The target was large ribosomal subunit protein eL30 from Thermoproteaceae.

Target sequence: MSVSVDISRELQVAVTTGRVLVGYKSTKRSILAGQSKMVIIAANAPIAVKNDLEYYAKLAGVPIFIFPGSSLELGAAVRKPFKISAMSIIEPGQSEILKLVGHA

Starting nanobody (numbered sequentially, not by an antibody scheme): EVQLVESGGGLVQPGGSLTLSCAASGFYFISYEMAWYRQAPGKKRELVAGIFGLNPTHYMDSVKGRFTISRDNAKNSVYLQMNSLRAEDTAVYYCARLSQIIYPGRPREVSWGQGTLVTVSS

Backbone model:
């Protein structure tokens, strides 16, 4: 049995009922401060950004989900009028997004 | 079951070109990042290029401008166009399906093809 999680819906719920940060700098800061529970990286994020965030997320014990779409599509998925290359889930609120990464 | 079948390898002169192909089956192709890795004798397997289901791409520095990864979601296929080949590109090339999730403290899960040999020599 497999359970499908609607990524766009769960991200929207996290934005409206929880606490998320968008953008490379805010995401990196949240990892370094130990606040991040999950990092989402767009498929077309610049490789330097992806490598940098992966490095710090792995050190901080933070799982990464690679969003299967561009930064434009990630922005659209969370109903923002701008591109999002990376974002950080600080508090999921009512979202089940953390089940996607099998929070242990 | 996941199947990845590479083709297109062979012997080529320096400066030459090759196109590698990978036929994929057994999974929902568009939802996965696909990649080409390579392994030269006595060396660790290394990422060459990756491509997401909606076609965003990324490359290792040494192949940028020379290699192009692409995919055809209707044919469940991934391609690697290799131009301006050099002796150091000699390796077994593997098609790979990468997990969507990267867990800290665990290797990223990868499903591998059998590989296709590319030899660049005079």
């Amino acid at each position: 049995m497999s359970v499908s999680v609607d990524i766009s819906r769960e991200l929207q719920v996290a934005v409206t009922t929880g606490r998320v940060l968008v953008g490379y700098k805010s995401t990196k800061r949240s990892i370094l401060a130990g606040q991040s529970k999950m990092v989402i990286i767009a498929a077309n994020a610049p490789i330097a950004v992806k490598n940098d965030l992966e490095y710090y997320a792995k050190l901080a014990g933070v799982p990464i989900f690679i969003f299967p779409g561009s930064s434009l599509e990630l922005g659209a998925a969370v109903r923002k009028p701008f591109k999002i290359s990376a974002m950080s889930i600080i508090e999921p609120g009512q979202s089940e997004i953390l089940k996607l990464v099998g929070h242990a | 079951e996941v199947q990845l079948v590479e083709s297109g390898g062979g012997l080529v002169q320096p400066g030459g070109s090759l196109t590698l192909s990978c036929a994929a089956s057994g999974f929902y192709f568009i939802s996965y990042e696909m990649a080409w890795y390579r392994q030269a004798p006595g060396k660790k397997r290394e990422l060459v290029a990756g491509i997401f289901g909606l076609n965003p791409t990324h490359y290792m520095d040494s192949v940028k401008g020379r290699f192009t990864i692409s995919r055809d979601n209707a044919k469940n296929s991934v391609y690697l166009q290799m131009n301006s080949l050099r002796a150091e590109d000699t390796a077994v090339y593997y098609c790979a399906r990468l997990s969507q999730i990267i867990y800290p403290g665990r290797p990223r899960e990868v499903s591998w093809g059998q590989g296709t040999l590319v030899t660049v020599s005079s």

Nothing here was measured experimentally: both the structures and the effects on binding are computational predictions.

## Mutant 1: P104R

P104R replaced a CDR3 proline that lay against the target loop G61, V62 and P63. The substitution was predicted to impair binding, and the starting design remained the running best. The mutant could not be placed reliably on the target, so the arginine's contacts were unknown. A long, charged side chain may have been a poor substitute for a compact ring that also restrained CDR3.

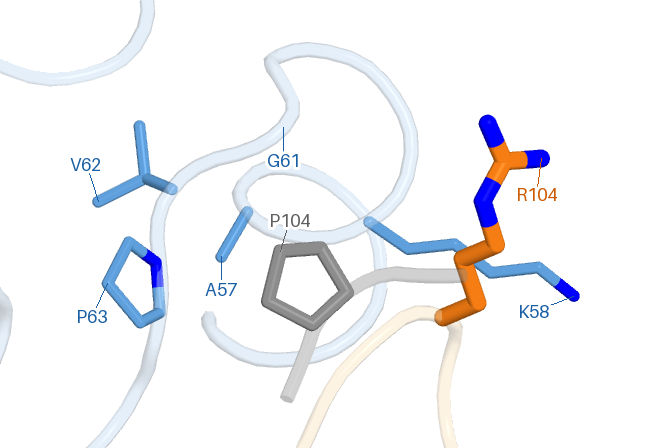
P104R beside target A57, K58, G61, V62 and P63, with the old side chain gray, the new one orange and target residues blue. Dashes in these pictures mark polar contacts in a single prediction; the text goes by what most predictions agree on, which may be fewer bonds.

## Mutant 2: N55G

N55G removed the side chain of a CDR2 asparagine that had no lasting contact with the target. The modelled interaction got much stronger, and G55 was carried forward. The glycine only grazed target P68, too little to explain the gain. Glycine can adopt backbone angles that are costly for other residues, so it may have let CDR2 settle more comfortably against the target.

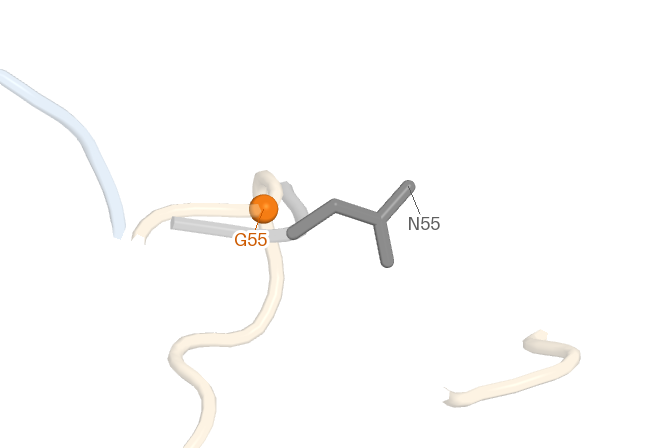
N55G, with the old binder laid onto the new pose and no target residue near enough to draw.

## Mutant 3: P56V

P56V changed the adjacent CDR2 residue, a proline resting on target loop residues A43, G69 and S70. This mutant outperformed the running best in silico and replaced it. Valine kept the contacts with A43 and S70 and exchanged G69 for target N44. Its small, branched side chain may have fitted this patch better, or removing the ring may have relaxed the backbone.

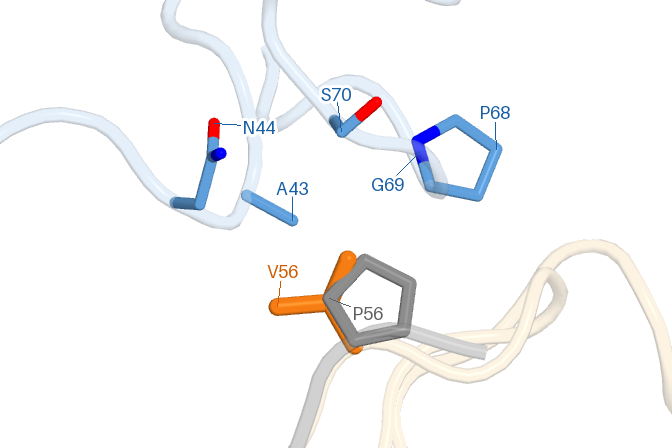
P56V with target A43, N44, P68, G69 and S70.

## Mutant 4: I30L

In CDR1, I30L replaced an isoleucine that only brushed target P68. Predicted binding was essentially unchanged, and I30 stayed. Leucine made the same marginal contact, suggesting that side-chain branching mattered little at this edge of the interface.

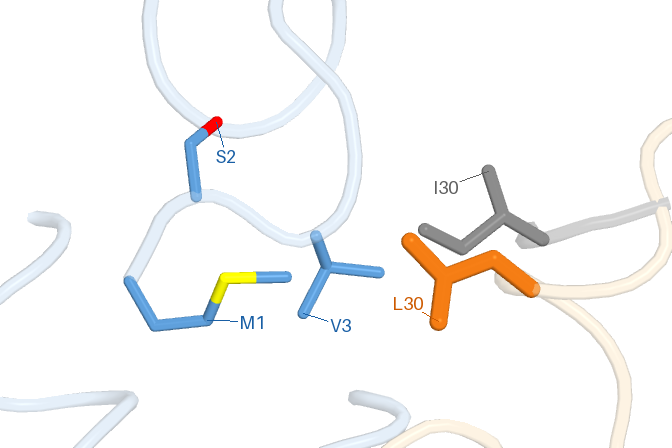
I30L with target M1, S2 and V3.

## Mutant 5: Q100P

Q100P altered a CDR3 glutamine that sat against F65 in a target strand and formed a backbone hydrogen bond with neighbouring I66. It was predicted to strengthen binding greatly and became part of the running best. Proline preserved both interactions and also reached target V3. CDR1 gained contacts too: binder Y28 met target S4, binder S31 met V3, and binder Y32 hydrogen-bonded to the V3 backbone. Proline has no amide hydrogen, but its carbonyl can still accept a hydrogen bond, and its ring probably held CDR3 in a shape suited to pairing with the strand.

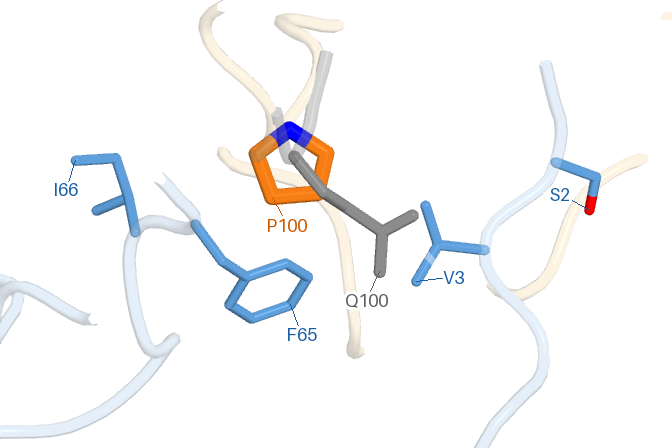
Q100P with target S2, V3, F65 and I66.

## Mutant 6: E109L

E109L replaced a CDR3 glutamate that was hydrogen-bonded to the backbone of target M1. The modelled interaction got weaker, so E109 was retained. Leucine found no stable partner on the target. Other contacts rearranged, with binder I102 gaining target E54 and binder I101 losing target F65, among others. Leucine's side chain cannot form the glutamate's hydrogen bond, which may explain the loss, although the rearrangement could also have contributed.

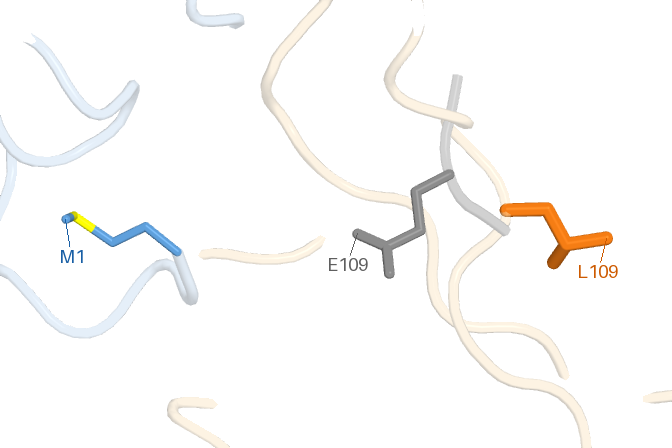
E109L with target M1.

## Mutant 7: S31L and Y103V

This mutant combined S31L in CDR1 with Y103V in CDR3. The serine had touched target V3 and hydrogen-bonded to its backbone, while the tyrosine had leaned on target V101. The pair was predicted to improve binding, and both substitutions were kept.

Binder L31 settled against target I7 and F65, whereas binder V103 only skimmed V101. Binder Y28 gained a hydrogen bond to the target V5 backbone, and binder Y32 and P100 let go of V3. Covering a hydrophobic patch with leucine plausibly helped, but neither substitution was tested alone, so the credit could not be assigned.

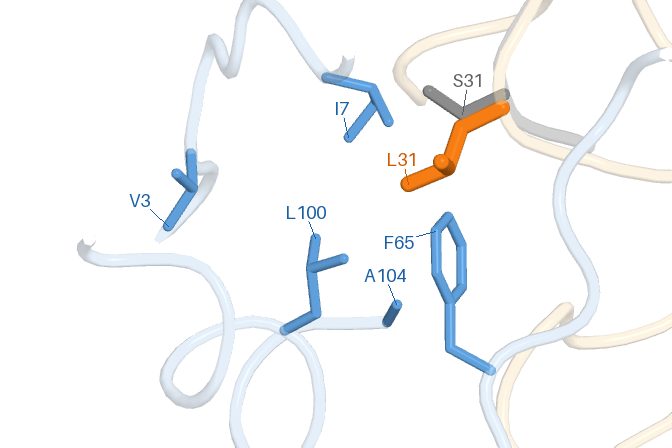
S31L with target V3, I7, F65, L100 and A104.

## Mutant 8: I101Y

I101Y enlarged a CDR3 isoleucine nestled among target F65, L100, V101 and A104. The mutant underperformed the running best in silico and was set aside. Tyrosine retained only F65 and V101. Binder P104 gained target P63, but the hydrogen bond from binder Y28 to target V5 disappeared. A large, flat ring probably fitted this hydrophobic patch between strand and helix less well than the branched isoleucine.

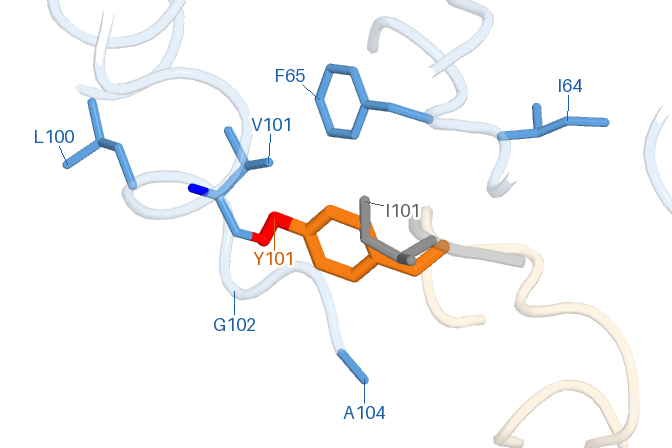
I101Y with target I64, F65, L100, V101, G102 and A104.

## Mutant 9: L31G and I101Y

Here L31G accompanied I101Y. The leucine had covered target I7 and F65, and the isoleucine had contacted target F65, L100, V101 and A104. Together the substitutions were predicted to weaken binding severely, and neither was kept.

The binder shifted position, leaving G31 in faint contact with target K58 and G61. Its Y101 now lay against target E54, K58 and I64, with a hydrogen bond to K58. Hydrogen bonds from binder Y28 to target V5 and from binder G53 to target P68 were lost. Since I101Y alone cost less, removing the leucine probably took away an anchor that had held the pose.

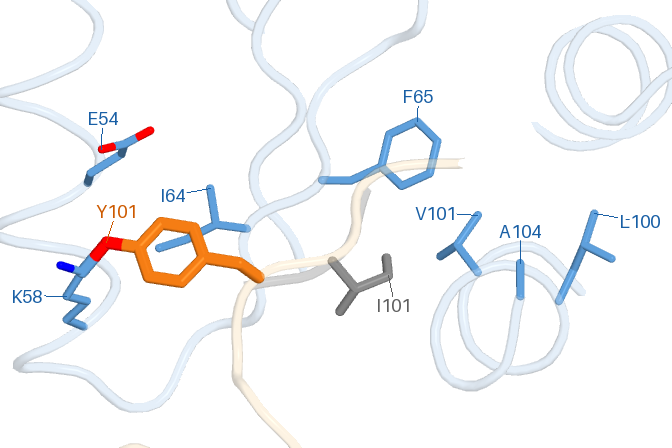
I101Y in the double mutant, with target E54, K58, I64, F65, L100, V101 and A104.

## Mutant 10: P100T

P100T replaced the CDR3 proline that contacted target F65 and A104 and shared a backbone hydrogen bond with I66. The modelled interaction became much weaker, and P100 stayed. Threonine kept F65 and the backbone bond but lost A104. Binder I30 and L31 picked up target V3, while binder I101 left target L100 and the hydrogen bonds of binder Y28 and G53 disappeared. Such scattered changes suggested that proline's rigidity helped to position the wider interface.

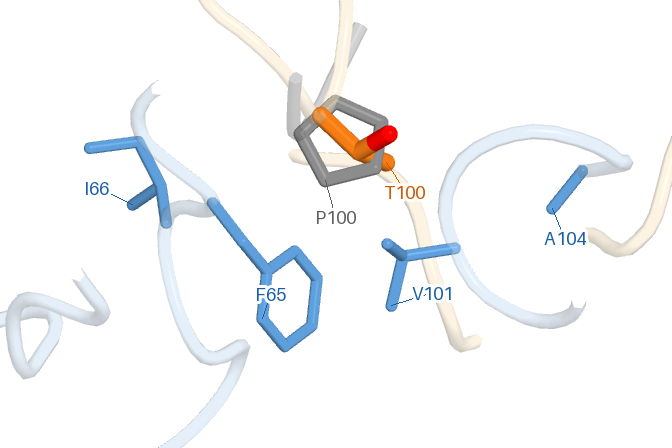
P100T with target F65, I66, V101 and A104.

## Mutant 11: I101H

I101H put histidine in place of the isoleucine lying among target F65, L100, V101 and A104. It was predicted to impair binding greatly and was not carried forward. Histidine touched F65 and V101 and hydrogen-bonded to the V101 backbone, but missed L100 and A104. Binder Y28 also lost its bond to target V5. As with tyrosine, a ring appeared to fit poorly, and histidine's greater polarity may have added a cost that its hydrogen bond could not repay.

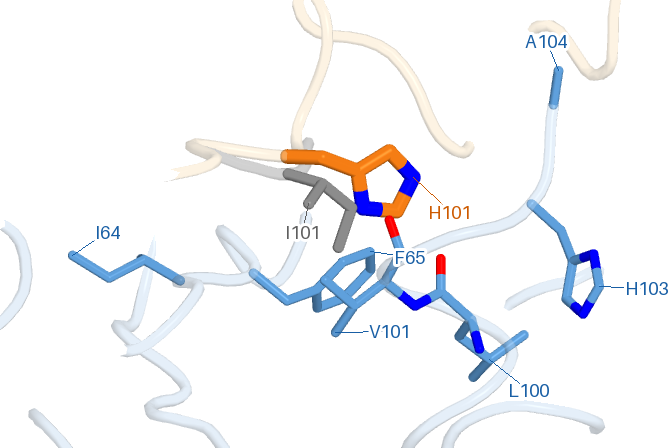
I101H with target I64, F65, L100, V101, H103 and A104.

## Mutant 12: S99Y and V103A

S99Y and V103A changed CDR3 residues that had only light contact with target A104 and V101, respectively. In silico, the mutant underperformed by a wide margin, leaving the running best as it was. Tyrosine reached target M1, and alanine had no persistent contact. Binder Y28 lost its bond to target V5, and binder P104 came away from target K58. Added bulk at 99 or reduced bulk at 103 may have disturbed CDR3, but the two effects could not be separated.

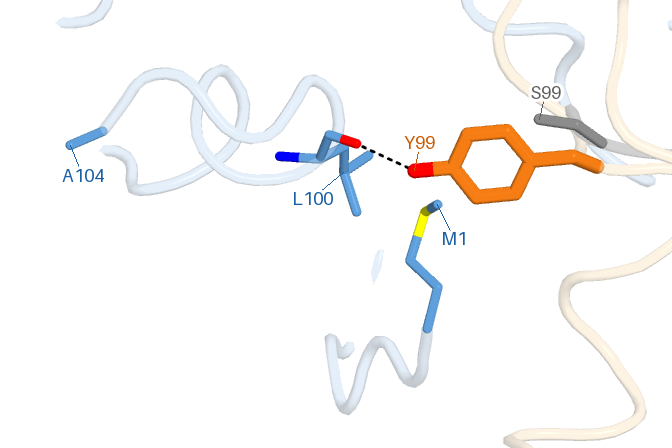
S99Y with target M1, L100 and A104.

## Mutant 13: L54H

L54H replaced a CDR2 leucine that lay across target P68, G69 and E73 and made a backbone hydrogen bond with P68. The modelled interaction was about as strong as before, so L54 remained. Histidine preserved all these contacts and added a hydrogen bond to E73. That bond may have just offset the cost of drawing polar groups out of water.

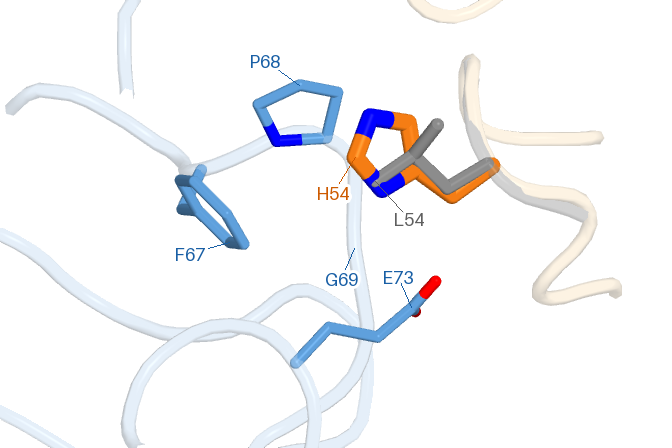
L54H with target F67, P68, G69 and E73.

## Mutant 14: P100L

P100L exchanged the proline beside target F65 and A104, backbone-bonded to I66, for leucine. This was predicted to weaken binding sharply, and the proline was retained. The binder moved, bringing the leucine against target G61 and P63 and its backbone bond to target I64. Binder L31 lost target I7 and F65, and binder Y28 lost its bond to target V5. Hydrophobicity alone apparently could not replace proline's shape and backbone restraint.

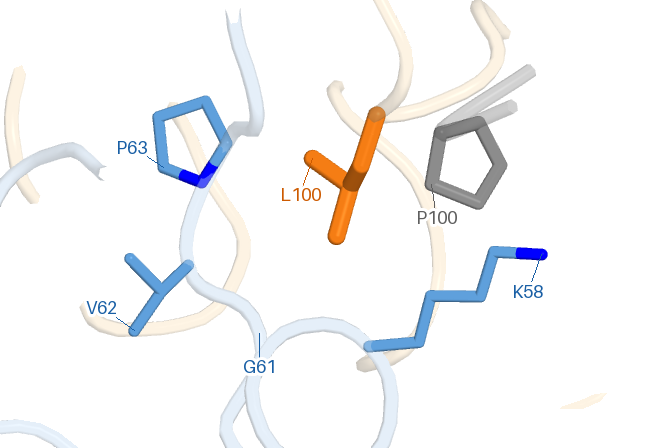
P100L, with the old binder laid onto the new pose, beside target K58, G61, V62 and P63.

## Mutant 15: P100W

P100W placed tryptophan at the same position, where proline had engaged target F65, A104 and the I66 backbone. The mutant heavily underperformed the running best in silico and was dropped. No dependable binding pose emerged, so its contacts could not be read. The indole may have been too large, and like glutamine, threonine and leucine, tryptophan lacked proline's constraint on the backbone.

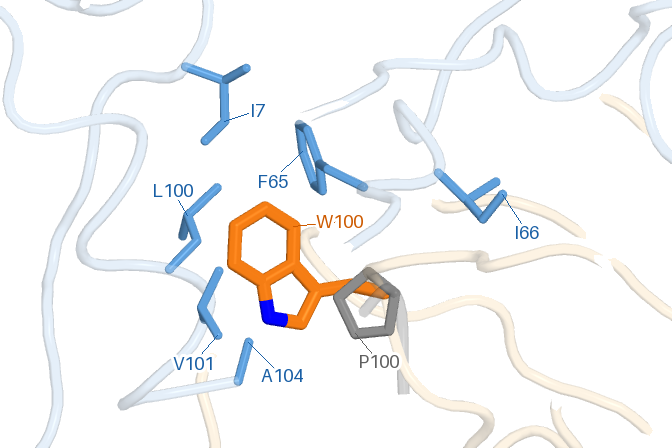
P100W laid onto the earlier design's pose, with target I7, F65, I66, L100, V101 and A104.

## Mutant 16: L54F

L54F introduced an aromatic ring where the CDR2 leucine touched target P68, G69 and E73. Predicted binding hardly changed, and the running best kept its leucine. Phenylalanine maintained those contacts and the backbone bond to P68, and also reached target F67. The site seemed roomy enough for a ring, although the extra contact brought no clear benefit.

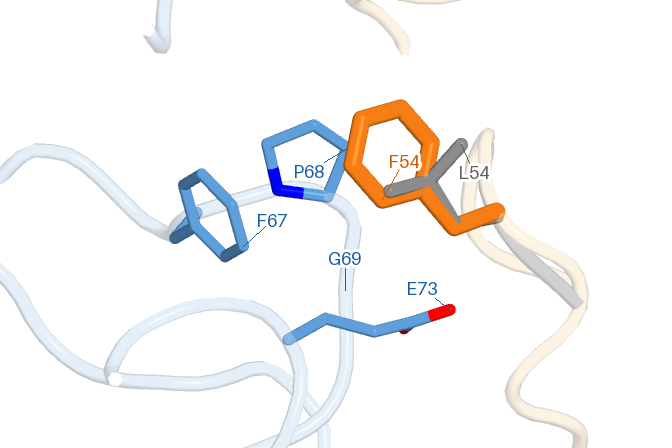
L54F with target F67, P68, G69 and E73.

## Mutant 17: L54N

L54N put a small polar amide in place of the leucine over target P68, G69 and E73. The modelled interaction got far weaker, and the substitution was not kept. Asparagine retained these contacts and the P68 backbone bond, and hydrogen-bonded to E73. Histidine had done the same without penalty, so the local contacts did not explain the result. Elsewhere, the bonds from binder G53 to target P68 and from binder Y28 to target V5 were lost. Asparagine may have offered too little bulk or nonpolar surface to seat CDR2 as leucine, histidine and phenylalanine did.

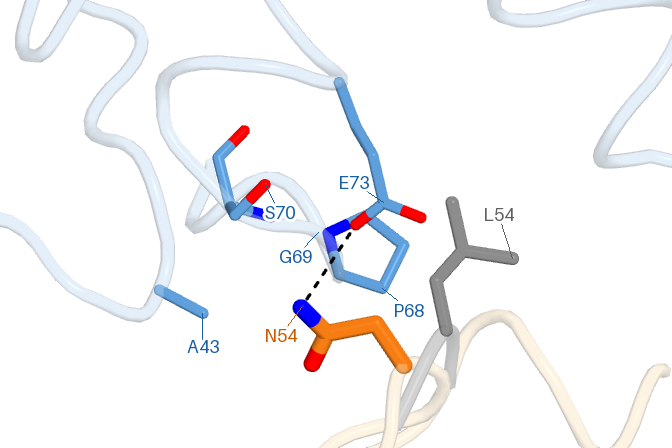
L54N with target A43, P68, G69, S70 and E73.

## The best design and what the predictions favored

Mutant 7 was the best design overall. It carried S31L, N55G, P56V, Q100P and Y103V, had a confidently modelled interface, and far outperformed the starting nanobody in silico.

Final sequence: EVQLVESGGGLVQPGGSLTLSCAASGFYFILYEMAWYRQAPGKKRELVAGIFGLGVTHYMDSVKGRFTISRDNAKNSVYLQMNSLRAEDTAVYYCARLSPIIVPGRPREVSWGQGTLVTVSS

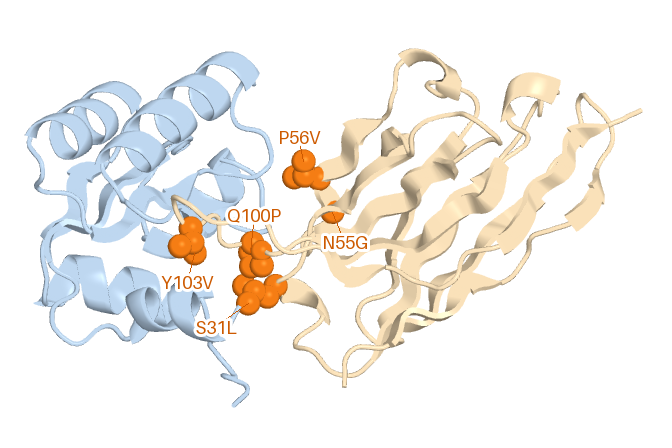
The whole final complex, with the target pale blue, the binder pale orange and side chains that differ from the start as orange spheres.

The predictions favored a CDR3 whose backbone paired with the target strand, binder P100 with target I66 and binder I102 with target I64. Around that pairing they favored compact, nonpolar side chains: proline at binder position 100, isoleucine at 101 against target F65, L100, V101 and A104, and proline at 104 against target K58, G61 and V62. In CDR1, leucine at 31 covered target I7 and F65, while Y28 hydrogen-bonded to the target V5 backbone.

In CDR2, F52 rested on target A43, I66 and P68, and the backbones of G53 and L54 bonded to P68. The preferred side chains were leucine or a ring such as histidine or phenylalanine at 54, glycine at 55 and valine at 56.

The predictions argued against replacing binder P100, and against tyrosine or histidine at 101, asparagine at 54, arginine at 104 and leucine at 109. New side-chain hydrogen bonds at 54 and 101 did not improve predicted binding, which appeared to depend more on loop shape and close nonpolar fit.